A binding site made mostly of helices poses a problem of mixed chemistry. On this structural protein from Winoviridae, aliphatic side chains lie among lysines, arginines and a glutamate, so an antibody must cover nonpolar surface while leaving each nearby charge a partner or access to water.

The target sequence is: MAFNFDRKIKEFKLAKATLPTIIGNIAKRHFVQSFRDGGFTEDALDPWKARKRGDKSDRNTRTARAILVKTGHLRRSIRVRVASFDKIEIGAYGVPYAKFHNNGGGKLPKRKFIGHSNALNKKIQSRINKEIKSIL

The starting antibody Fv is: VH: QVQLVQSGAEVKKPGSSVKVSCKVSGGSFSTYFINWVRQAPGQGLEWMGRILPKNGVTNYAQKFQGRVTITADESTSTAYMELSSLRSEDTAVYYCARQDPFGGLDIWGQGTMVTVSS VL: DIQMTQSPSSLSASVGDRVTITCQASQDVNGLVNWYQHKPGKAPNLLISDANELQTGVPSRFSGSGSGTHFTFTISSLQPEDIATYYCQHGSPLLPSTFGQGTKLEIK

Computed backbone of the complex, before any changes:
Amino acid sequence: MAFNFDRKIKEFKLAKATLPTIIGNIAKRHFVQSFRDGGFTEDALDPWKARKRGDKSDRNTRTARAILVKTGHLRRSIRVRVASFDKIEIGAYGVPYAKFHNNGGGKLPKRKFIGHSNALNKKIQSRINKEIKSIL
Amino acid sequence: QVQLVQSGAEVKKPGSSVKVSCKVSGGSFSTYFINWVRQAPGQGLEWMGRILPKNGVTNYAQKFQGRVTITADESTSTAYMELSSLRSEDTAVYYCARQDPFGGLDIWGQGTMVTVSS
Amino acid sequence: DIQMTQSPSSLSASVGDRVTITCQASQDVNGLVNWYQHKPGKAPNLLISDANELQTGVPSRFSGSGSGTHFTFTISSLQPEDIATYYCQHGSPLLPSTFGQGTKLEIK
């Protein structure tokens, strides 16, 4: 009597090939969601400080448009750079002003959209557990 | 806005093959699964297979194993589904759909009607 | 492949009614079940992922629950625009997926 593990090995190889990409996509979605939520979720949503709008139409309109353009460009710059079994890297690339918005500095208010998040880690762990269990 | 745009309707003879395209625009292509789902007239939705474009990994429904081939071209952000040895029961609307990181098919193409007739 | 058996195959209800559709998996699917609304002439629309995660923009009258092999989809107060066929799906990216056979929902 011989036991054949070929099916289980194939399922594990498929998981190894795909789970890092799934994890990267979950993380990217979490970071991009900050722009829709108007804040960053670490344990719970931490809203960005509201900008008090003066009723000065030309200046406020120009400033709001510039923030909207930079926010859209920044949101679109969030990418999964590496998604392999050993390493997953996600960041905002090719946007030199990203660091100043995320961390705050000088005249810029902090608008965190990327970083450590317990909520994200829990989502990732839960998804990995479900996917691995589905093939055991 | 992410959009999936499929190639146009096709009329095919039994025994031939069809290849339907699905172009992804307005978002990431290589890191999301692209799934193919069909619906024959008067029937329900039927999952055929999926591909992860980044590394070419595929999964197929057992029913279509050996007849379906799903491929992706990263340079054009386009996925393809080819179904061979066509029969009349393969007449259906064929959809491509992007897979949500949580496993759902959240963005769908407009569908491609494939008619197989003598 | 995992089989998804959906019940009932058709359903007629009045506006304001509570509607429940069930889906039975042939094996434990660890809550990896999605629900779709499909109207004629349109692509299917994802309503719920992972058994109970309501998609952005989907009205709160839609909900899902279940575990193991048994899953339910509920419309708490049926609206006229909810006329559609509804499908469950096993959605793990690591396994071949399957749809239930669908439930056609009509208004009395």
């Amino acid at each position: 009597m011989a036991f054949n593990f070929d099916r289980k090995i194939k399922e594990f190889k498929l998981a190894k090939a795909t789970l890092p990409t799934i994890i990267g996509n979950i993380a990217k979605r979490h970071f991009v969601q900050s722009f829709r939520d108007g804040g960053f979720t670490e344990d719970a949503l931490d809203p960005w400080k509201a900008r008090k709008r003066g009723d000065k139409s030309d200046r406020n309109t120009r400033t709001a448009r510039a923030i909207l353009v930079k926010t859209g460009h920044l949101r679109r710059s969030i990418r999964v750079r590496v998604a392999s079994f050993d390493k997953i890297e996600i960041g905002a690339y090719g946007v030199p002003y990203a660091k100043f918005h995320n961390n705050g500095g000088g005249k810029l208010p902090k608008r965190k959209f990327i970083g450590h998040s317990n909520a994200l880690n829990k989502k990732i762990q839960s998804r990995i557990n479900k996917e691995i269990k589905s093939i055991l | 806005q992410v959009q999936l745009v499929q190639s146009g309707a096709e009329v095919k003879k039994p025994g031939s093959s069809v290849k339907v395209s699905c172009k992804v625009s307005g978002g990431s292509f290589s890191t999301y699964f692209i799934n193919w789902v069909r619906q024959a007239p008067g029937q329900g939705l039927e999952w055929m297979g999926r591909i992860l474009p980044k590394n070419g990994v595929t999964n197929y429904a057992q029913k279509f194993q050996g007849r379906v081939t799903i491929t992706a071209d990263e340079s054009t952000s386009t996925a393809y589904m080819e179904l061979s040895s066509l029969r009349s029961e393969d007449t259906a609307v064929y959809y491509c759909a992007r897979q949500d990181p949580f496993g759902g098919l959240d963005i769908w193409g407009q569908g491609t009607m494939v008619t197989v007739s003598s | 492949d995992i089989q998804m058996t959906q019940s009932p195959s058709s359903l007629s209800a009045s506006v304001g009614d509570r509607v429940t559709i069930t889906c039975q998996a042939s094996q434990d699917v660890n809550g990896l079940v999605n629900w779709y609304q499909h109207k004629p002439g349109k692509a299917p629309n994802l309503l719920i992922s992972d058994a109970n995660e309501l998609q952005t923009g989907v009205p709160s009258r839609f909900s899902g629950s279940g575990s193991g092999t048994h899953f339910t989809f509920t419309i708490s107060s049926l609206q006229p625009e909810d006329i559609a066929t509804y499908y469950c799906q096993h959605g793990s990216p690591l396994l071949p997926s399957t749809f239930g056979q669908g439930t056609k929902l009509e208004i009395k």

Every structure here, and every verdict on binding, is computed rather than measured. Binder residues are labelled heavy or light, and residues with neither label belong to the target. Numbering runs sequentially along each chain.

At the start, the heavy chain lies mainly along the helix from A17 to R29, and the light chain covers the helical stretch from K130 to I135. Each design is made from, and compared with, the best sequence so far, called the template.

Design 1 combines heavy T31->D and heavy Q99->D. The threonine hydrogen-bonds to N25 through its backbone, and the glutamine has no lasting contact with the target. What the pair produces is unaltered predicted binding. Heavy D31 keeps the bond and heavy D99 still finds no partner, so the substitutions probably pass because neither removes a side-chain interaction with the target.

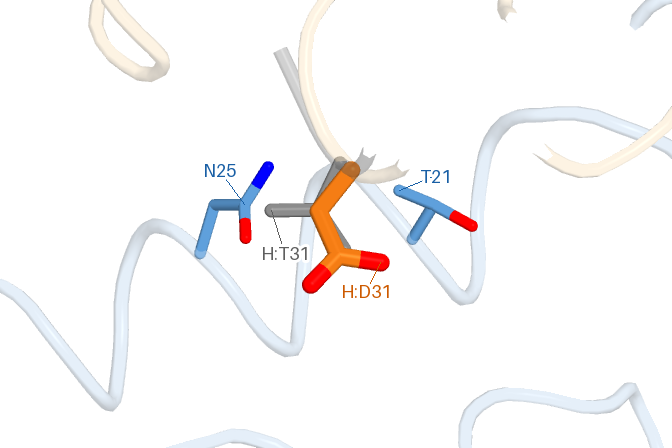
Heavy T31->D is shown near T21 and N25, with the old side chain gray, the new one orange and target residues blue. Throughout, dashed lines are the polar contacts of just the one model drawn; a bond that most other predictions lack is treated as absent in the text.

Design 2 makes heavy S28->N and heavy L52->T. The serine grazes K28, while the leucine rests against T21. Set against the template, the variant is about equal in computed binding. The asparagine holds no contact and the threonine only brushes T18 and T21, but heavy F33 now meets T21, heavy N59 meets L14 and light L94 meets T18. This packing may compensate for the shorter side chain.

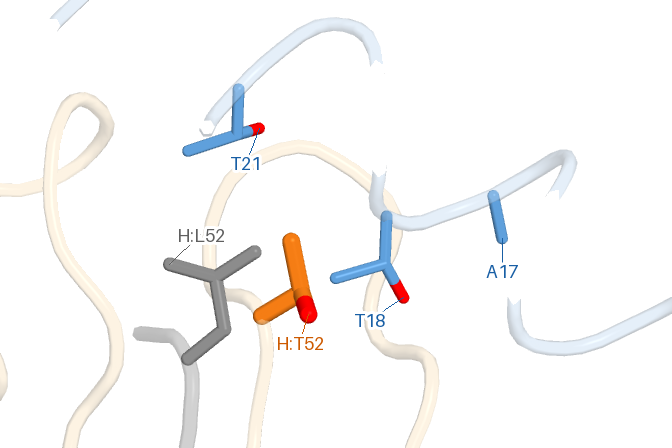
Heavy L52->T is shown with A17, T18 and T21.

Design 3 introduces heavy K54->E and heavy V57->R. The lysine donates a hydrogen bond to the backbone of A83, and the valine skims L14, A17 and T18. The pair is likely a setback. No reliable bound arrangement emerges, so contacts cannot explain the result, although glutamate cannot donate lysine's bond and arginine brings charge toward a largely nonpolar patch.

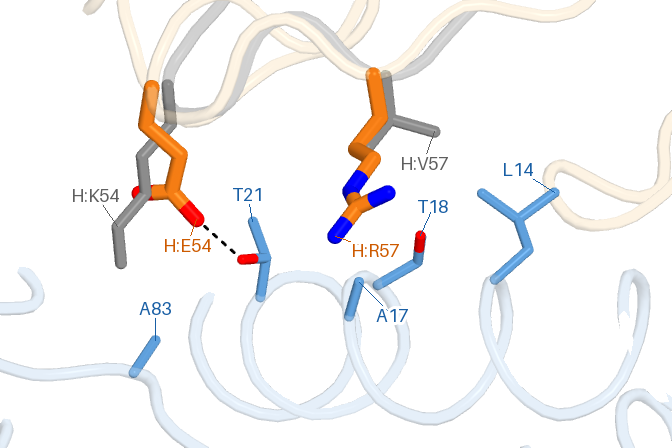
Heavy V57->R and heavy K54->E are shown with L14, A17, T18, T21 and A83.

Design 4 pairs heavy K54->S with light L95->W, replacing the lysine bonded to A83 and a leucine lying against S134 and I135. After these substitutions, the binder is predicted to show a large gain in affinity, and it becomes the template. Light W95 packs against S134 and hydrogen-bonds to E11, while heavy S54 just reaches T21. Light N30 gains a bond to S134 and light L94 meets L14, though heavy F102 and light S92 lose interactions. An indole offers both a broad surface and a hydrogen-bond donor, which may help, but its effect cannot be separated from removal of the lysine.

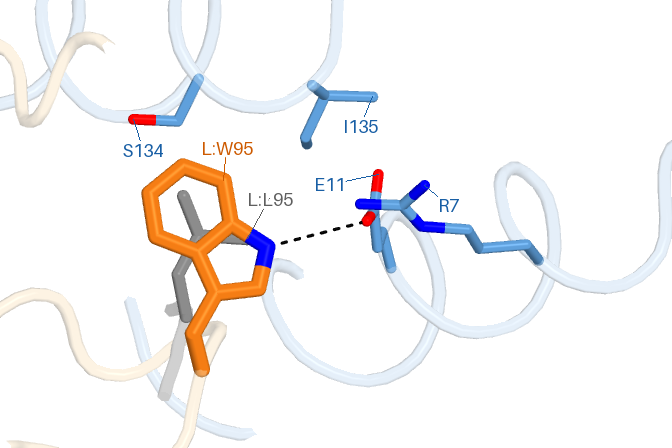
Light L95->W is shown with R7, E11, S134 and I135.

Design 5 makes light D28->Y, light N30->W and light P93->I. The aspartate grazes K133, the asparagine touches K130 and K133 and bonds to S134, and the proline sits against I22. The modelled result is essentially unchanged binding, so the template stays. The tyrosine has no steady partner, the tryptophan covers K130, K133 and S134, and the isoleucine reaches I22, R127 and E131. Lost polar interactions, including a salt bridge from light D50 to K130, may offset the added packing.

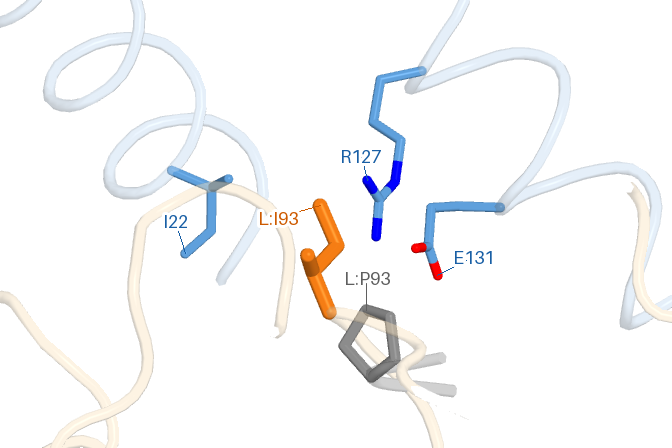
Light P93->I is shown with I22, R127 and E131, the old binder overlaid on the new pose.

Design 6 carries heavy F102->L and light L32->I, whose original side chains lie against R127 and K130 respectively. Compared with the template, its predicted binding is inferior. Heavy L102 touches R29 instead, and light I32 leaves K130, only grazing R127 and E131. New hydrogen bonds elsewhere, to R7 and E131, apparently cannot make up for poorer packing on the long basic side chains.

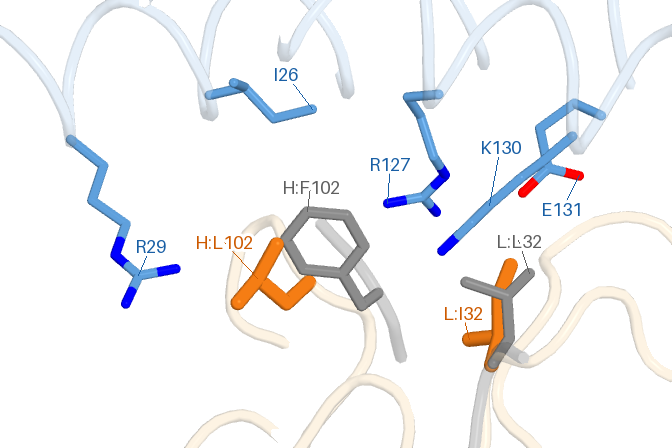
Heavy F102->L and light L32->I are shown with I26, R29, R127, K130 and E131.

Design 7 makes light L32->V and light L94->M. The first leucine contacts K130, and the second nestles among L14, A15, E131, S134 and I135. This is likely a severe setback, and the binder cannot be placed with confidence. Valine may be too short to reach K130, or flexible methionine may fit poorly between the helices.

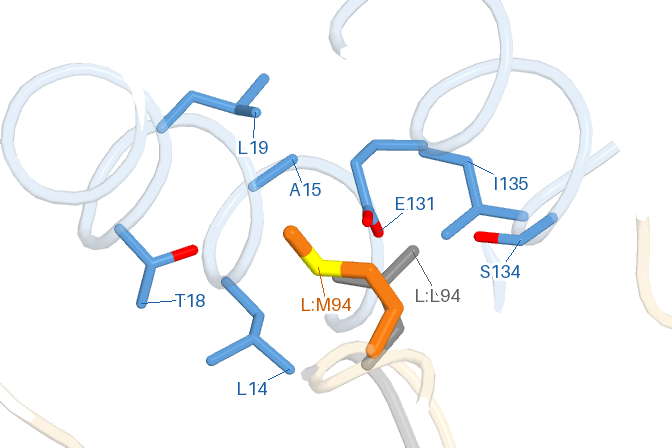
Light L94->M is shown among L14, A15, T18, L19, E131, S134 and I135.

Design 8 introduces heavy L52->Y, where leucine rests on T21, and heavy V57->W, where valine skims L14, A17 and T18. After both, the binder is expected to show a large loss of affinity. There is no dependable complex to inspect, but two large rings could plausibly crowd the helix.

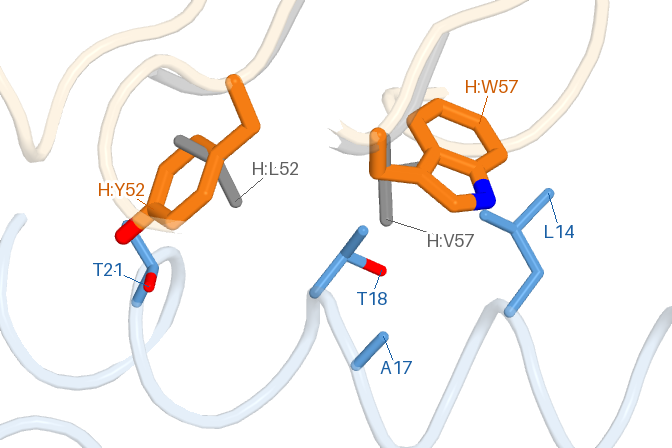
Heavy V57->W and heavy L52->Y are overlaid on the template's pose beside L14, A17, T18 and T21.

Design 9 combines heavy N55->F and light S92->T. The asparagine hydrogen-bonds to the backbone of A17, and the serine lightly touches S134. What they produce is far weaker predicted binding, with no trustworthy pose. Phenylalanine cannot supply the bond to A17, a possible cause, although the branched threonine may also contribute.

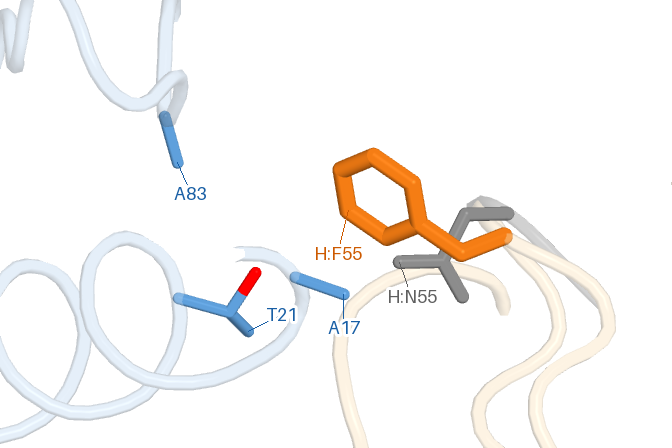
Heavy N55->F is shown with A17, T21 and A83.

Design 10 joins heavy T31->D to light N30->E. The threonine's backbone bonds to N25, while the asparagine contacts K130 and K133 and bonds to S134. Set against the template, the variant is computed to bind far worse, and its placement is uncertain. Since heavy T31->D is tolerated in design 1, suspicion falls on the glutamate. Nearby lysines do not guarantee that an acid will fit.

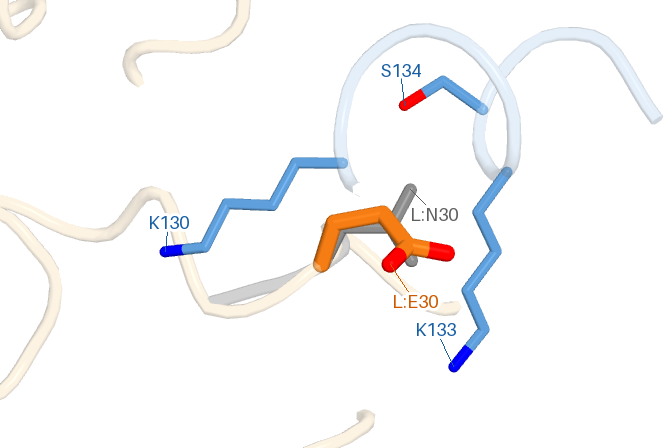
Light N30->E is overlaid on the template's pose beside K130, K133 and S134.

Design 11 makes light S92->Y and light P93->S, replacing a serine that grazes S134 and a proline against I22. The pair is likely an improvement and is carried forward. Light Y92 packs against E131 and S134, hydrogen-bonding to S134 and the backbone of E131, and light S93 also bonds to E131. Closer engagement of this turn of helix probably underlies their joint gain.

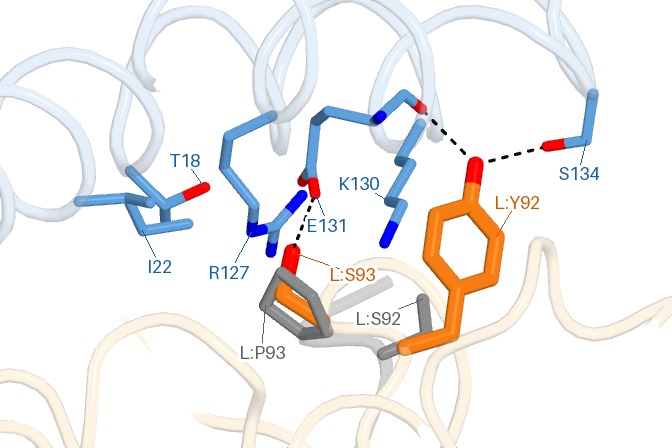
Light P93->S and light S92->Y are shown with I22, R127, K130, E131 and S134.

Design 12 makes light D28->N, light Y92->L and light S93->N. In the template, the aspartate forms a salt bridge with K133, the tyrosine engages E131 and S134, and the serine bonds to E131. After these substitutions, the binder shows a predicted gain in affinity and becomes the new template. Light L92 keeps the packing on E131 and S134, light N93 touches I22, and the backbones of light N93 and light L94 both bond to E131. Heavy F33 and heavy F102 add contacts with T21 and R29. The salt bridge, the tyrosine's hydrogen bonds and the bond from light W95 to E11 all disappear, suggesting that the seating of the loop matters more than these interactions.

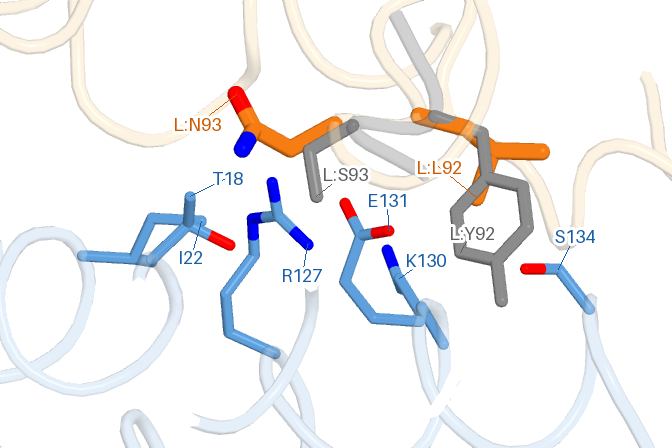
Light S93->N and light Y92->L are shown with I22, R127, K130, E131 and S134.

Design 13 introduces light N30->E, light L32->H and light L94->H. The first two original residues contact K130, and the third lies among L14, A15, E131 and I135. What results is much weaker modelled binding, without a credible bound structure. Polar histidines may be poor replacements for packed leucines, but the glutamate is already suspect from design 10.

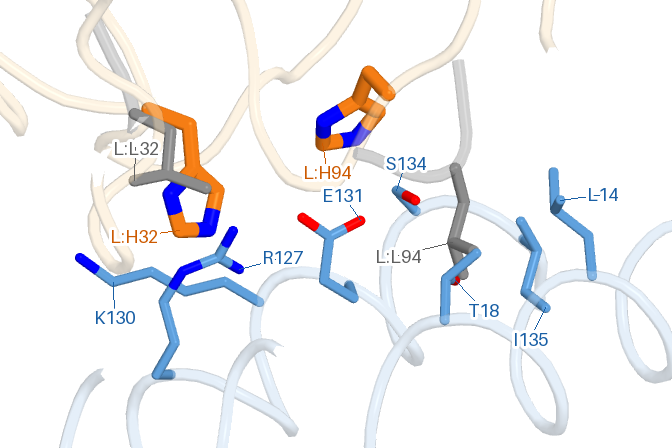
Light L94->H and light L32->H are overlaid on the template's pose near L14, K130, E131 and I135.

Design 14 pairs heavy D100->F with light N93->F. The aspartate only brushes R29 in this template, while the asparagine touches I22 and bonds through its backbone to E131. Beside the template, the variant is far inferior in predicted binding. Yet heavy F100 packs against R29, and light F93 keeps its backbone bond while covering I22, R127 and E131. Light D50 loses its salt bridge, but it does so in design 5 too, so the contacts explain little. Removing an acid beside R29 may be costly.

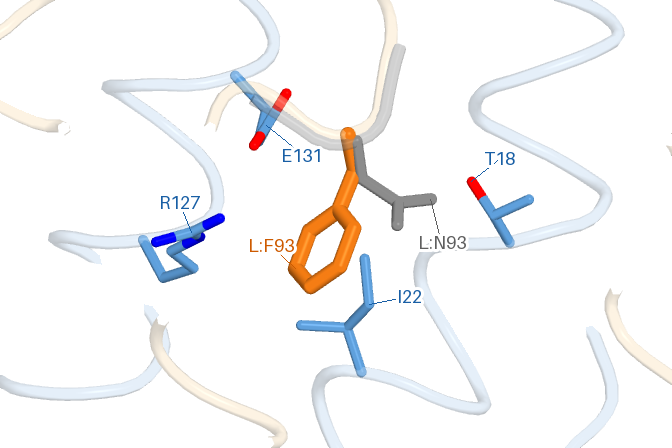
Light N93->F is shown with T18, I22, R127 and E131.

Design 15 makes light N30->Q and light W95->N. The original residues both pack and hydrogen-bond, the asparagine with K130 and the tryptophan with S134. The pair is likely a wash and is not kept. Light Q30 lies against K130 and K133, and light N95 scarcely reaches S134. A restored salt bridge from heavy D100 to R29 and new packing on T18 and R127 may compensate, so the tryptophan appears replaceable in this setting.

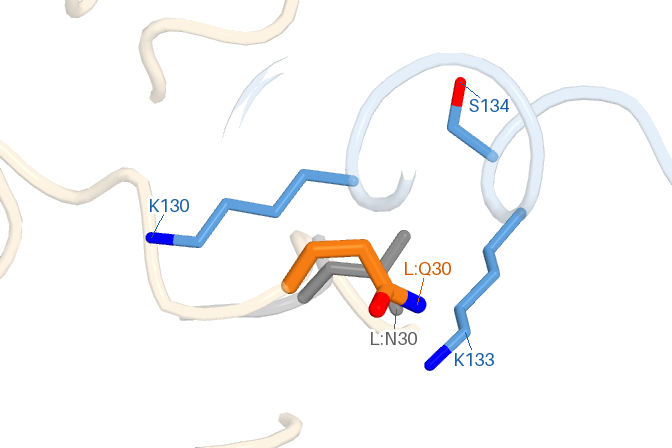
Light N30->Q is shown with K130, K133 and S134.

Design 16 combines heavy T31->D, heavy P101->T and light L92->S. The threonine contacts N25 and V80, the proline lies across N25, I26 and R29 with its backbone bonded to R127, and the leucine covers E131 and S134. After all three, the binder is expected to lose much of its affinity. Heavy D31 and heavy T101 retain only N25, while light S92 bonds to E131. Because the aspartate and serine are tolerated in earlier designs, loss of the proline's link between the helices is the likeliest cause.

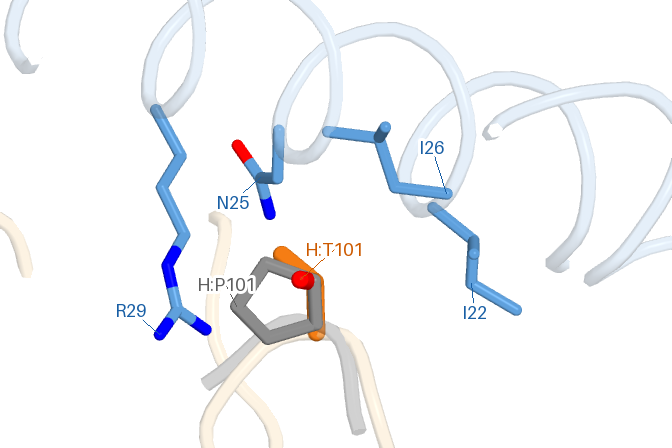
Heavy P101->T is shown with I22, N25, I26 and R29.

Design 17 makes heavy F33->L and heavy F102->Y. The first ring rests on T18 and T21, the second on R29 and R127. What they produce is about the same computed binding, and the template stands. Heavy L33 loses steady contact and heavy Y102 keeps only R127. Neighbours may take up the slack, as heavy L52 reaches T18 and heavy D100 pairs with R29.

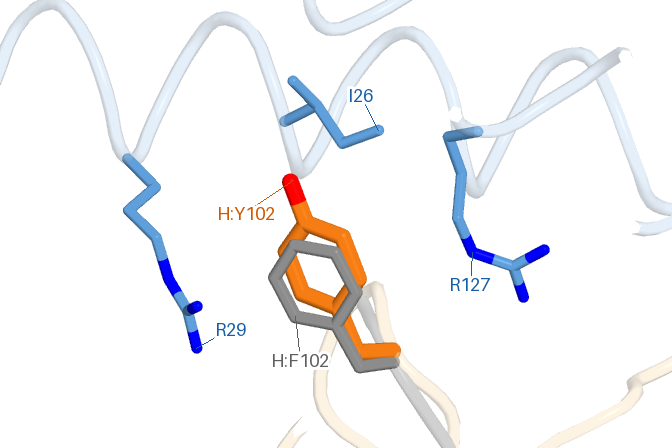
Heavy F102->Y is shown with I26, R29 and R127.

The best overall is design 12, which has a confidently modelled interface and is predicted to bind far better than the starting antibody. It carries heavy K54->S, light D28->N, light S92->L, light P93->N and light L95->W.

Its sequence is: VH: QVQLVQSGAEVKKPGSSVKVSCKVSGGSFSTYFINWVRQAPGQGLEWMGRILPSNGVTNYAQKFQGRVTITADESTSTAYMELSSLRSEDTAVYYCARQDPFGGLDIWGQGTMVTVSS VL: DIQMTQSPSSLSASVGDRVTITCQASQNVNGLVNWYQHKPGKAPNLLISDANELQTGVPSRFSGSGSGTHFTFTISSLQPEDIATYYCQHGLNLWPSTFGQGTKLEIK

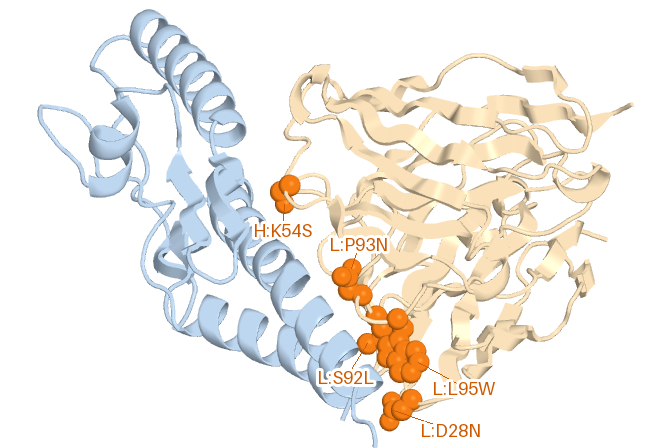
The whole complex is shown with the target pale blue, the binder pale orange and the side chains that differ from the start as orange spheres.

The predictions favor a binder that spans both helices, with the third light-chain loop seated against E131 and S134. That means leucine at light 94, a packing side chain such as leucine or tyrosine at light 92, and a modest polar residue at light 93, with backbone hydrogen bonds to E131. Tryptophan at light 95 is favored together with serine at heavy 54, though neither is shown to be essential. Around K130, the preference is for leucine at light 32 and a neutral residue at light 30.

On the heavy chain, the predictions favor proline at 101, an aromatic ring at 102 against R127, aspartate at 100 near R29, and asparagine at 55 for the backbone of A17. They disfavor paired bulky rings at heavy 52 and 57, glutamate at heavy 54 with arginine at heavy 57, paired phenylalanines at heavy 100 and light 93, glutamate at light 30, and replacement of the leucines at light 32 and 94. Since every design changes several residues, each preference for a single position remains an inference.